# Nanobody substitutions against a YafQ family toxin

The target is a type II toxin-antitoxin system YafQ family toxin from Actinomycetota, possibly a single domain of it.

Target sequence: MLRVAYTAKFQRDVKRLKKKHYDLGPLEALIDLVAQNTPEALEELRRRHNMHDLKGEWSGSRECHVANAGDWLVIWRDEDTFVIFQRTGSHDDLFR

Starting nanobody (VHH), numbered sequentially along the chain: QVQLQESGGGLVQAGGSLRLSCAASERTFSDYFMGWFRQAPGREREFLAQIDKSGRDTYYAESVKDRTTISRDNAKNTVYLEMNNLNADDTGIYFCAARKIDLSSSGPIKFYWGQGTQVTVSS

Computed backbone of the complex, before any changes:
């Protein structure tokens, strides 16, 4: 299981979601899957969370949908022994 | 620290079913993700199933997903594993695991393990 890191921007994003009264449980579950880094966890992320690689200025980072519906995304980057969570929120929050 | 105790193991006939329980000693059980793992002799510990804090989201290893159910009862501080259609390859020690995600703190995700319960499948 990989170590996890959170950027300052990610932590500010989480604070914003808390103020909007989001249930953070689904986000925590997704973080757990990413940190597991097993073939099974990665397949779950692809199938149920639409995991894919980002391009352009986000090259090297990945994106998932946190819930089964709606506009809630997470962006992270993989390192050898840890993952760094960069952003979370709506498409408008992350790409505006 | 959460303390975990598995029960429900033993000898089971091939084709049979098993229900495992894992009782937690901590009042904040509902703050933990719960999972089940197993370890066959001479093999690495393998993931079986996971359930989120609320009990709504479940995840299963592909090899067992069609015959396995994880559930939890937060009022009883207990997580369950039901397995059907057992075979000899299901023989091993079954472990309950707890972990907690802290969104404010970077670092390792700490696992808390039960002692394990032996399951032996006979023909």
């Amino acid at each position: 299981m990989l170590r996890v890191a959170y950027t300052a921007k990610f932590q500010r994003d989480v604070k914003r979601l808390k103020k909007k009264h989001y249930d953070l449980g689904p986000l925590e579950a997704l973080i757990d899957l990413v940190a597991q880094n097993t073939p099974e966890a990665l397949e779950e992320l692809r199938r149920r969370h639409n995991m894919h690689d980002l391009k352009g200025e986000w090259s090297g980072s990945r994106e998932c949908h946190v819930a089964n519906a709606g506009d809630w995304l997470v962006i992270w980057r993989d390192e050898d022994t840890f993952v760094i969570f960069q952003r979370t929120g709506s498409h408008d929050d992350l790409f505006r | 620290q959460v303390q975990l105790q598995e029960s429900g193991g033993g000898l089971v006939q091939a084709g049979g079913s098993l229900r495992l329980s894992c009782a937690a000693s901590e009042r904040t059980f509902s703050d933990y993700f719960m999972g089940w793992f197993r370890q066959a002799p001479g093999r690495e510990r393998e993931f079986l199933a996971q359930i989120d804090k609320s009990g709504r989201d479940t995840y299963y290893a592909e090899s067992v997903k069609d015959r396995t159910t994880i559930s939890r009862d937060n009022a009883k501080n207990t997580v369950y594993l039901e397995m059907n259609n057992l075979n000899a390859d299901d023989t091993g020690i079954y472990f309950c695991a707890a972990r907690k995600i802290d969104l404010s703190s970077s670092g390792p995700i700490k696992f808390y393990w039960g002692q394990g319960t032996q399951v032996t499948v006979s023909s």

All structures and binding effects described here came from computation, and none was measured.

## 1. S to I at position 106

Changing S to I at position 106, in the binder's CDR3, put the variant far behind the starting design in the prediction. The serine had rested against target A5 and hydrogen bonded to the backbone of Y6, both on a strand. With isoleucine, the complex could not be modelled with confidence, so there were no reliable new contacts to compare. A branched, nonpolar side chain probably suited a site so close to the target's backbone poorly. The starting design remained the current lead.

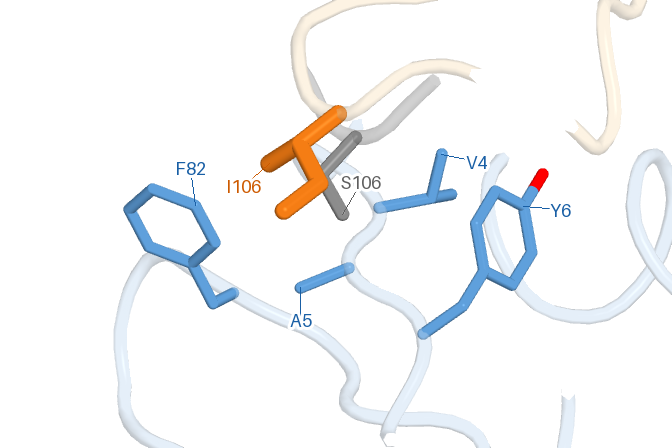
S to I at position 106 near target V4, A5, Y6 and F82, with the old side chain in gray, the new one in orange and target residues in blue. These views use one predicted model apiece and draw its polar contacts as dashes; the text goes by what most predictions agree on, which may be fewer bonds.

## 2. Q to P at position 50

With Q to P at position 50, in CDR2, the variant came out ahead in the prediction and became the current lead. The glutamine had hydrogen bonded to D32 and Q36 on a target helix, whereas proline only grazed Q36. Elsewhere, binder D57 gained a salt bridge to target R48, and binder Y59 gained contact with Q36.

Those glutamine hydrogen bonds were evidently dispensable in the model. A polar group gives up its bonds to water when it enters an interface, so its net contribution can be small. The compact proline may also have let its neighbors settle more favorably against the target.

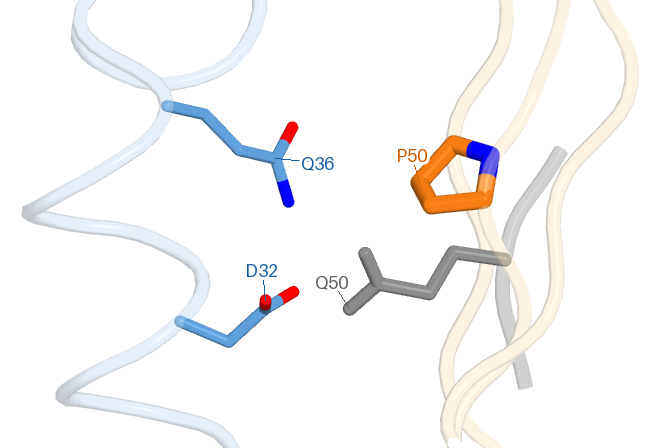
Q to P at position 50, shown with target D32 and Q36.

## 3. L to W at position 103

The substitution of L to W at position 103, in CDR3, fell far behind the current lead in the prediction and was dropped. Leucine had lain against the target's helical residues L24 and E28, while the tryptophan variant gave no trustworthy binding arrangement. Tryptophan is also hydrophobic, but its rigid double ring is much larger and may have been more than this site could hold.

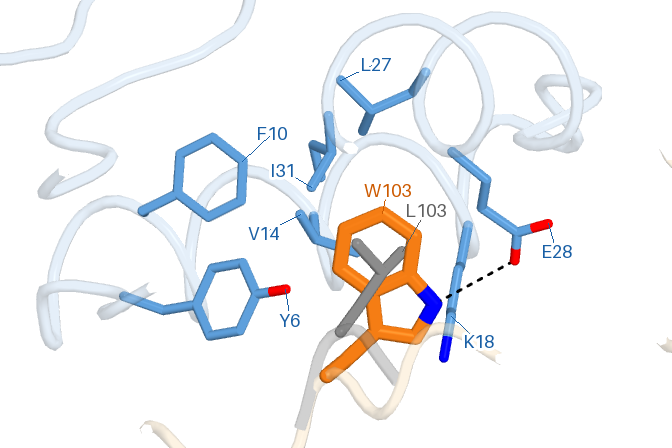
L to W at position 103, shown with target Y6, F10, V14, K18, L27, E28 and I31.

## 4. L to I at position 103

The prediction put L to I at position 103 about level with the current lead, so leucine stayed. In place of leucine's contacts with target L24 and E28, isoleucine touched Y6, F10, V14, L27 and I31, and made a backbone hydrogen bond to Q11. These surroundings were largely hydrophobic, and an aliphatic side chain of the same size seemed to suit them equally well. The broader set of contacts brought no predicted advantage.

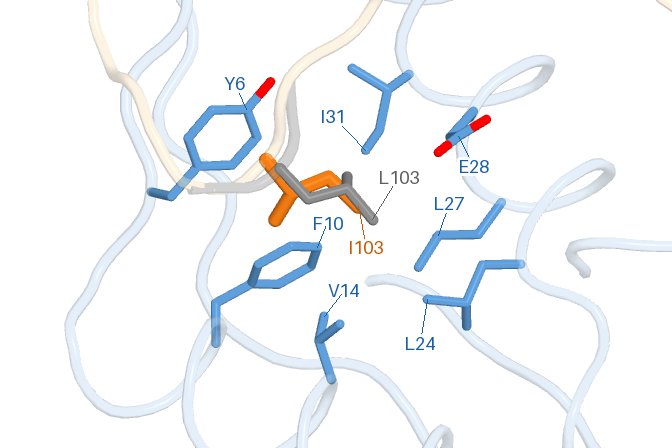
L to I at position 103, shown with target Y6, F10, V14, L24, L27, E28 and I31.

## 5. R to F at position 99

Next came R to F at position 99, in CDR3, which finished far behind in the prediction and was not kept. Arginine had touched target M1 and formed a salt bridge with D32. The phenylalanine variant could not be placed reliably on the target. An aromatic ring might lie against methionine, but it offers no positive charge to an aspartate, so losing the salt bridge was a likely cause. The change in shape could have contributed too.

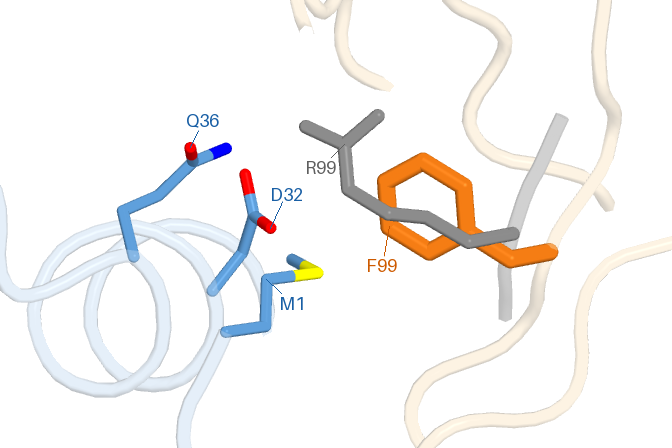
R to F at position 99, shown with target M1, D32 and Q36.

## 6. F to G at position 111

Substituting F to G at position 111, late in CDR3, left the variant behind in the prediction, and the current lead was unchanged. The phenylalanine ring had covered M1 at the target's N-terminus, and glycine made no lasting contact with the target. Binder I109 also lost M1, while binder L103 exchanged target L24 for Y6. Removing the ring probably cost both a hydrophobic contact and some support for the loop, which glycine would make more flexible.

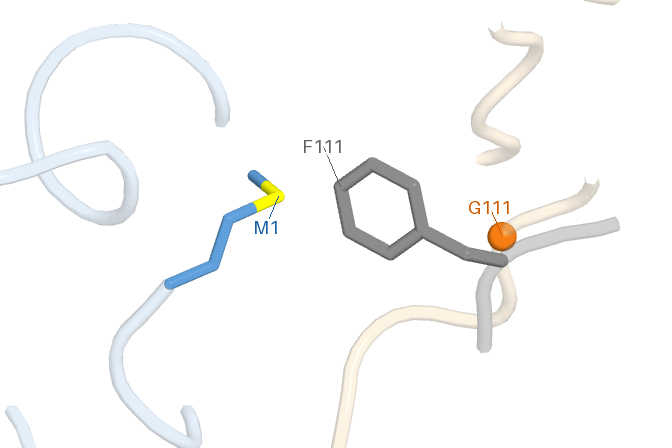
F to G at position 111, shown with target M1.

## 7. Y to W at position 59

The variant with Y to W at position 59, in CDR2, came out ahead in the prediction and took over as the current lead, with P50 retained. Tyrosine had contacted target L33, Q36, E40, A41 and E44, with a hydrogen bond to Q36. Tryptophan kept a hydrogen bond to Q36 and the contacts with Q36, E40 and A41, but left L33 and E44 and reached the loop residue T38. Binder P50 now sat against Q36 and binder T58 against E44, although the salt bridge from binder D57 to target R48 disappeared.

Tryptophan combines a broad flat face with a hydrogen bond donor. That may have suited this partly polar surface, where two helices and their connecting loop meet.

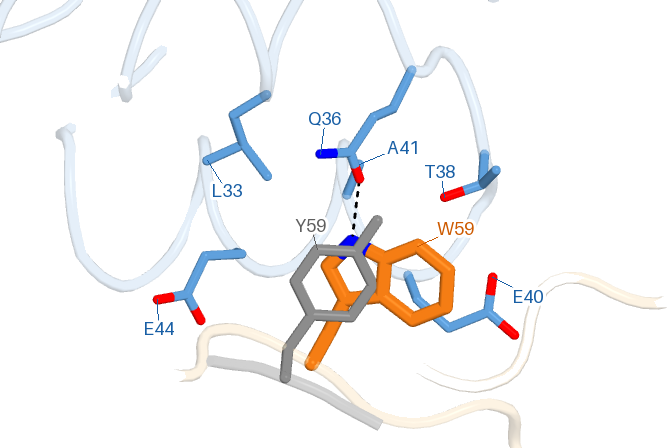
Y to W at position 59, shown with target L33, Q36, T38, E40, A41 and E44.

## 8. F to H at position 111

In the prediction, F to H at position 111 trailed the current lead by a wide margin, and it was discarded. Histidine still touched target M1, as phenylalanine had. Elsewhere in the binder, W59 gained target L33 and E44 and R99 gained close contact with D32, while F33 lost D32, P50 lost Q36 and T58 lost E44. Histidine is smaller and more polar than phenylalanine, but these scattered changes did not clearly account for so large a drop.

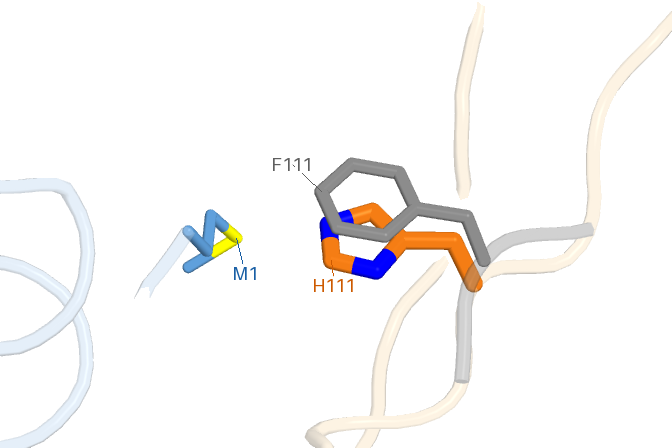
F to H at position 111, shown with target M1.

## 9. S to V at position 104

Changing S to V at position 104, in CDR3, set the variant far behind in the prediction, so serine stayed. Serine had only brushed target Q11, whereas the valine residue made a backbone hydrogen bond to it. Binder L103 gained target L27, binder W59 traded T38 for L33, and binder T58 lost E44.

The contacts offered no obvious explanation. Valine branches close to the backbone and may have constrained the loop or left a nonpolar group exposed to water.

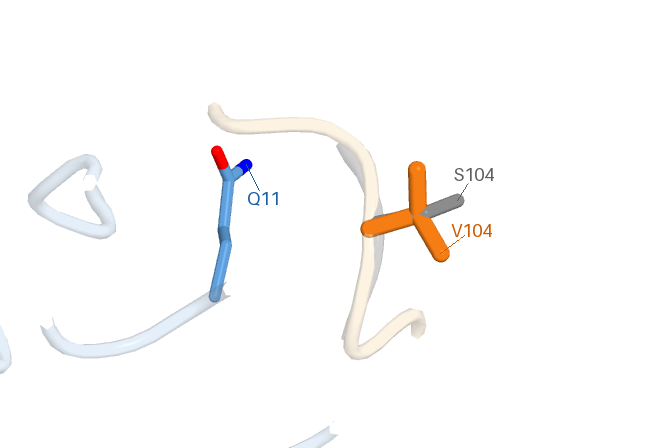
S to V at position 104, shown with target Q11.

## 10. L to F at position 103

With L to F at position 103, the variant came out behind in the prediction and was not carried forward. Phenylalanine kept leucine's contacts with target L24 and E28, added Y6, V14, L27 and I31, and made a backbone hydrogen bond to Q11. Binder R99 also gained close contact with target D32.

Touching more of the target did not mean fitting it better. Isoleucine had been level, phenylalanine behind and tryptophan far behind, which suggested that rings became harder to accommodate here as they grew.

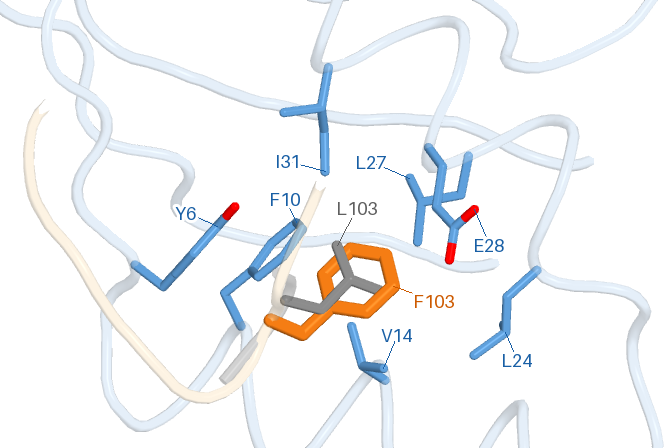
L to F at position 103, shown with target Y6, F10, V14, L24, L27, E28 and I31.

## 11. S to D at position 106

The substitution of S to D at position 106 landed far behind the current lead in the prediction and was dropped. Like serine, aspartate touched target A5 and hydrogen bonded to the backbone of Y6. Over in the binder's CDR2, P50 lost target Q36, T58 lost E44, and W59 lost its hydrogen bond to Q36 while gaining L33.

The local contacts alone did not explain the result. Aspartate is larger than serine and charged, and shielding that charge from water beside the strand may have been costly.

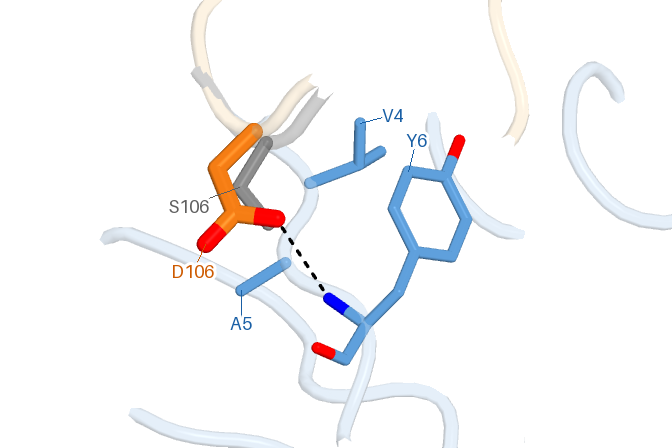
S to D at position 106, shown with target V4, A5 and Y6.

## 12. F to L at position 111

Far behind in the prediction was also where F to L at position 111 ended up, leaving the current lead in place. Leucine preserved the contact with target M1. However, binder P50 lost target Q36, T58 lost E44, and W59 lost its hydrogen bond to Q36 while picking up L33 and E44. Binder K65 also came near target R47, bringing like charges together.

A hydrophobic contact with M1 was apparently not sufficient. The distant changes may have mattered, but it was unclear why leucine should cause them or fare worse than glycine.

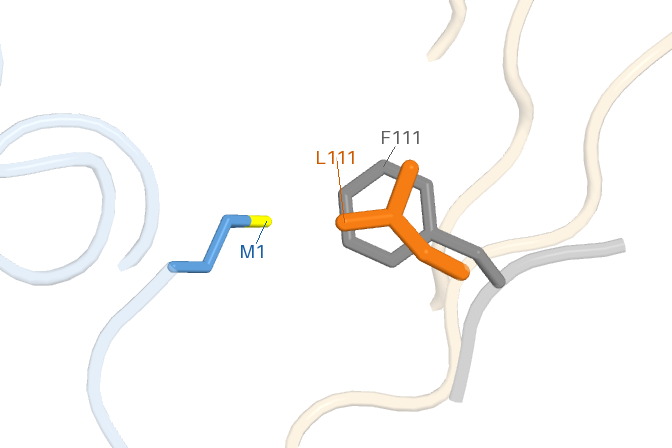
F to L at position 111, shown with target M1.

## 13. D to E at position 52

The variant carrying D to E at position 52, in CDR2, moved ahead in the prediction and became the current lead, keeping P50 and W59. Aspartate had scarcely reached A29 on the target helix, while glutamate rested against it. Binder R56 also gained a salt bridge with target E44. Because the substitution preserved the negative charge, the benefit probably came from the extra methylene group, which gave more reach and may have helped position the surrounding loop.

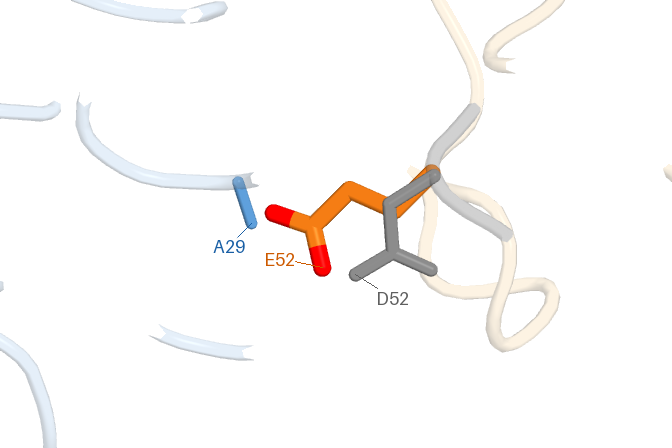
D to E at position 52, shown with target A29.

## 14. S to T at position 106

Changing S to T at position 106 put the variant behind in the prediction, and serine was retained. Serine's contact with target A5 and its hydrogen bond to the Y6 backbone were gone, and threonine found no consistent partner. Threonine keeps the hydroxyl, so its added methyl group was the likely obstacle. Together with the larger setbacks for isoleucine and aspartate, this pointed to a site that favored a very small, neutral, polar side chain.

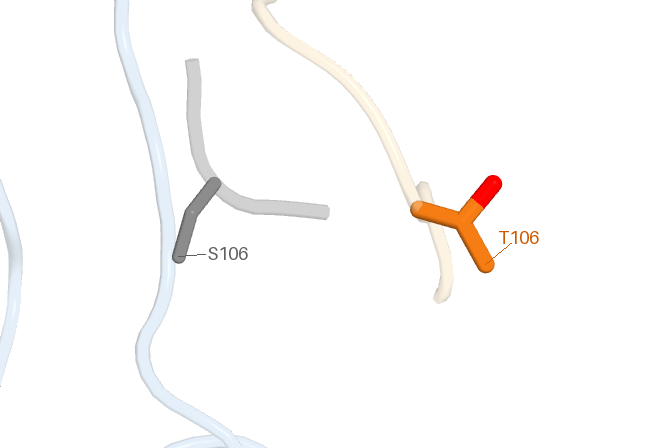
S to T at position 106, with the old binder laid onto the new pose and no target residue near enough to draw.

## 15. L to A at position 103

The prediction placed L to A at position 103 far behind the current lead, and it was not kept. Leucine's contacts with target L24 and E28 vanished, alanine made no stable replacements, and the binder sat differently on the target. Binder E52 lost target A29, T58 lost E44, and D102 lost its backbone hydrogen bond to Y6.

Leucine therefore seemed to act as an anchor. Alanine was probably too small to fill the hydrophobic site, just as the aromatic rings had seemed too large.

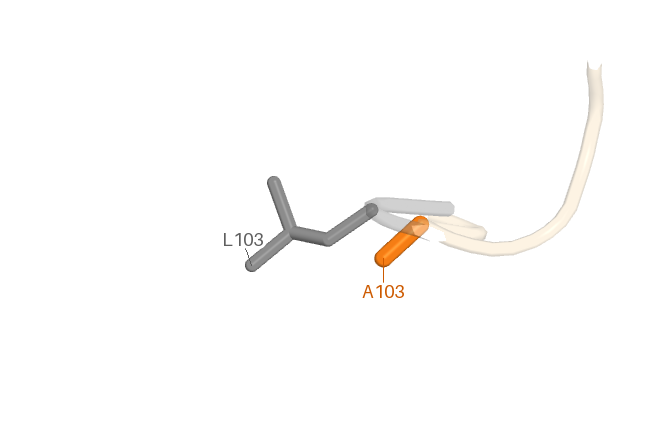
L to A at position 103, with the old binder laid onto the new pose and no target residue close enough to show.

## 16. F to H at position 111

Tried on the lead that now carried E52, F to H at position 111 came out about even in the prediction, and phenylalanine stayed. Histidine again kept the contact with target M1, and binder E62 gained a backbone hydrogen bond to target E40.

The same substitution had fallen far behind in variant 8, whose background differed only at position 52. The contacts did not explain the difference. It could reflect dependence on the rest of the binder or variability in the prediction, so neither result made a general rule about histidine.

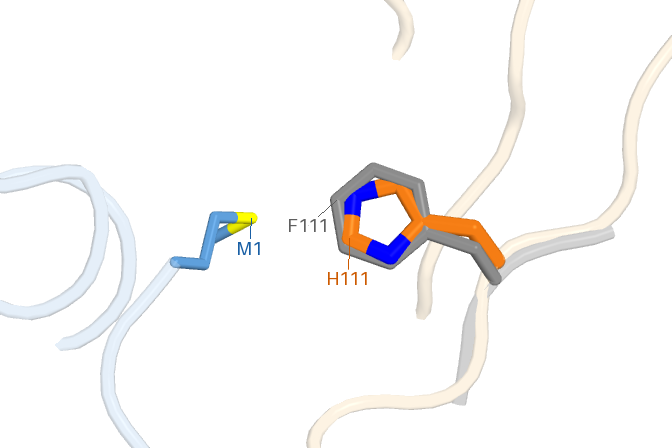
F to H at position 111 in the E52 background, shown with target M1.

## What the predictions favor against this target

The best design overall was variant 13, which combined Q to P at position 50, Y to W at position 59 and D to E at position 52. It came out far ahead of the starting design in the prediction, and its interface was modelled with confidence.

Final sequence: QVQLQESGGGLVQAGGSLRLSCAASERTFSDYFMGWFRQAPGREREFLAPIEKSGRDTWYAESVKDRTTISRDNAKNTVYLEMNNLNADDTGIYFCAARKIDLSSSGPIKFYWGQGTQVTVSS

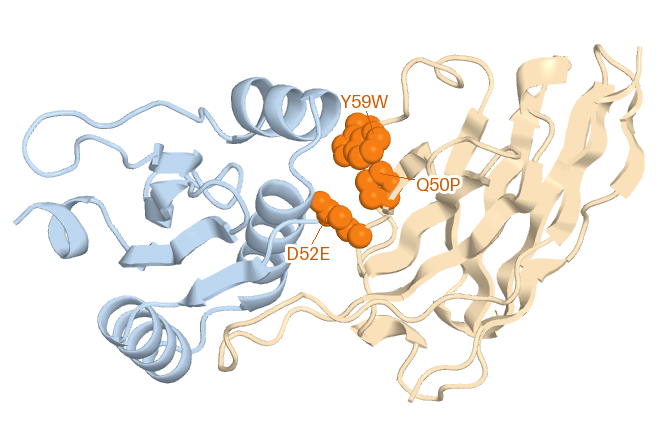
The whole final complex, with the target in pale blue, the binder in pale orange and the side chains that differ from the start as orange spheres.

In CDR3, the predictions favored the original residues. Binder position 103 needed a medium-sized aliphatic side chain, leucine or isoleucine, for the hydrophobic site around target L24. Position 106 favored serine beside the target strand, position 104 favored serine over valine, and position 99 favored arginine, paired with target D32, over phenylalanine. Phenylalanine was the most dependable choice at position 111, against target M1. Binder I101, D102, G107, P108 and I109 also contacted the target, but were never varied.

All the predicted gains came in CDR2, facing the target's helices. They favored compact proline at position 50 beside target Q36, glutamate's reach at position 52 toward A29, and a broad, hydrogen-bonding tryptophan at position 59 over Q36, T38, E40 and A41. Binder K53 and R56 supplied positive partners for target E28 and E44, although R56 also lay near the like-charged R48, and neither was varied.

The predictions argued against aromatic rings or alanine at position 103, added bulk or negative charge at 106, valine at 104, phenylalanine at 99, and glycine or leucine at 111. Overall, they favored a CDR2 shaped to the helical surface and a CDR3 that kept its close fit, and extra contacts alone did not signal stronger predicted binding.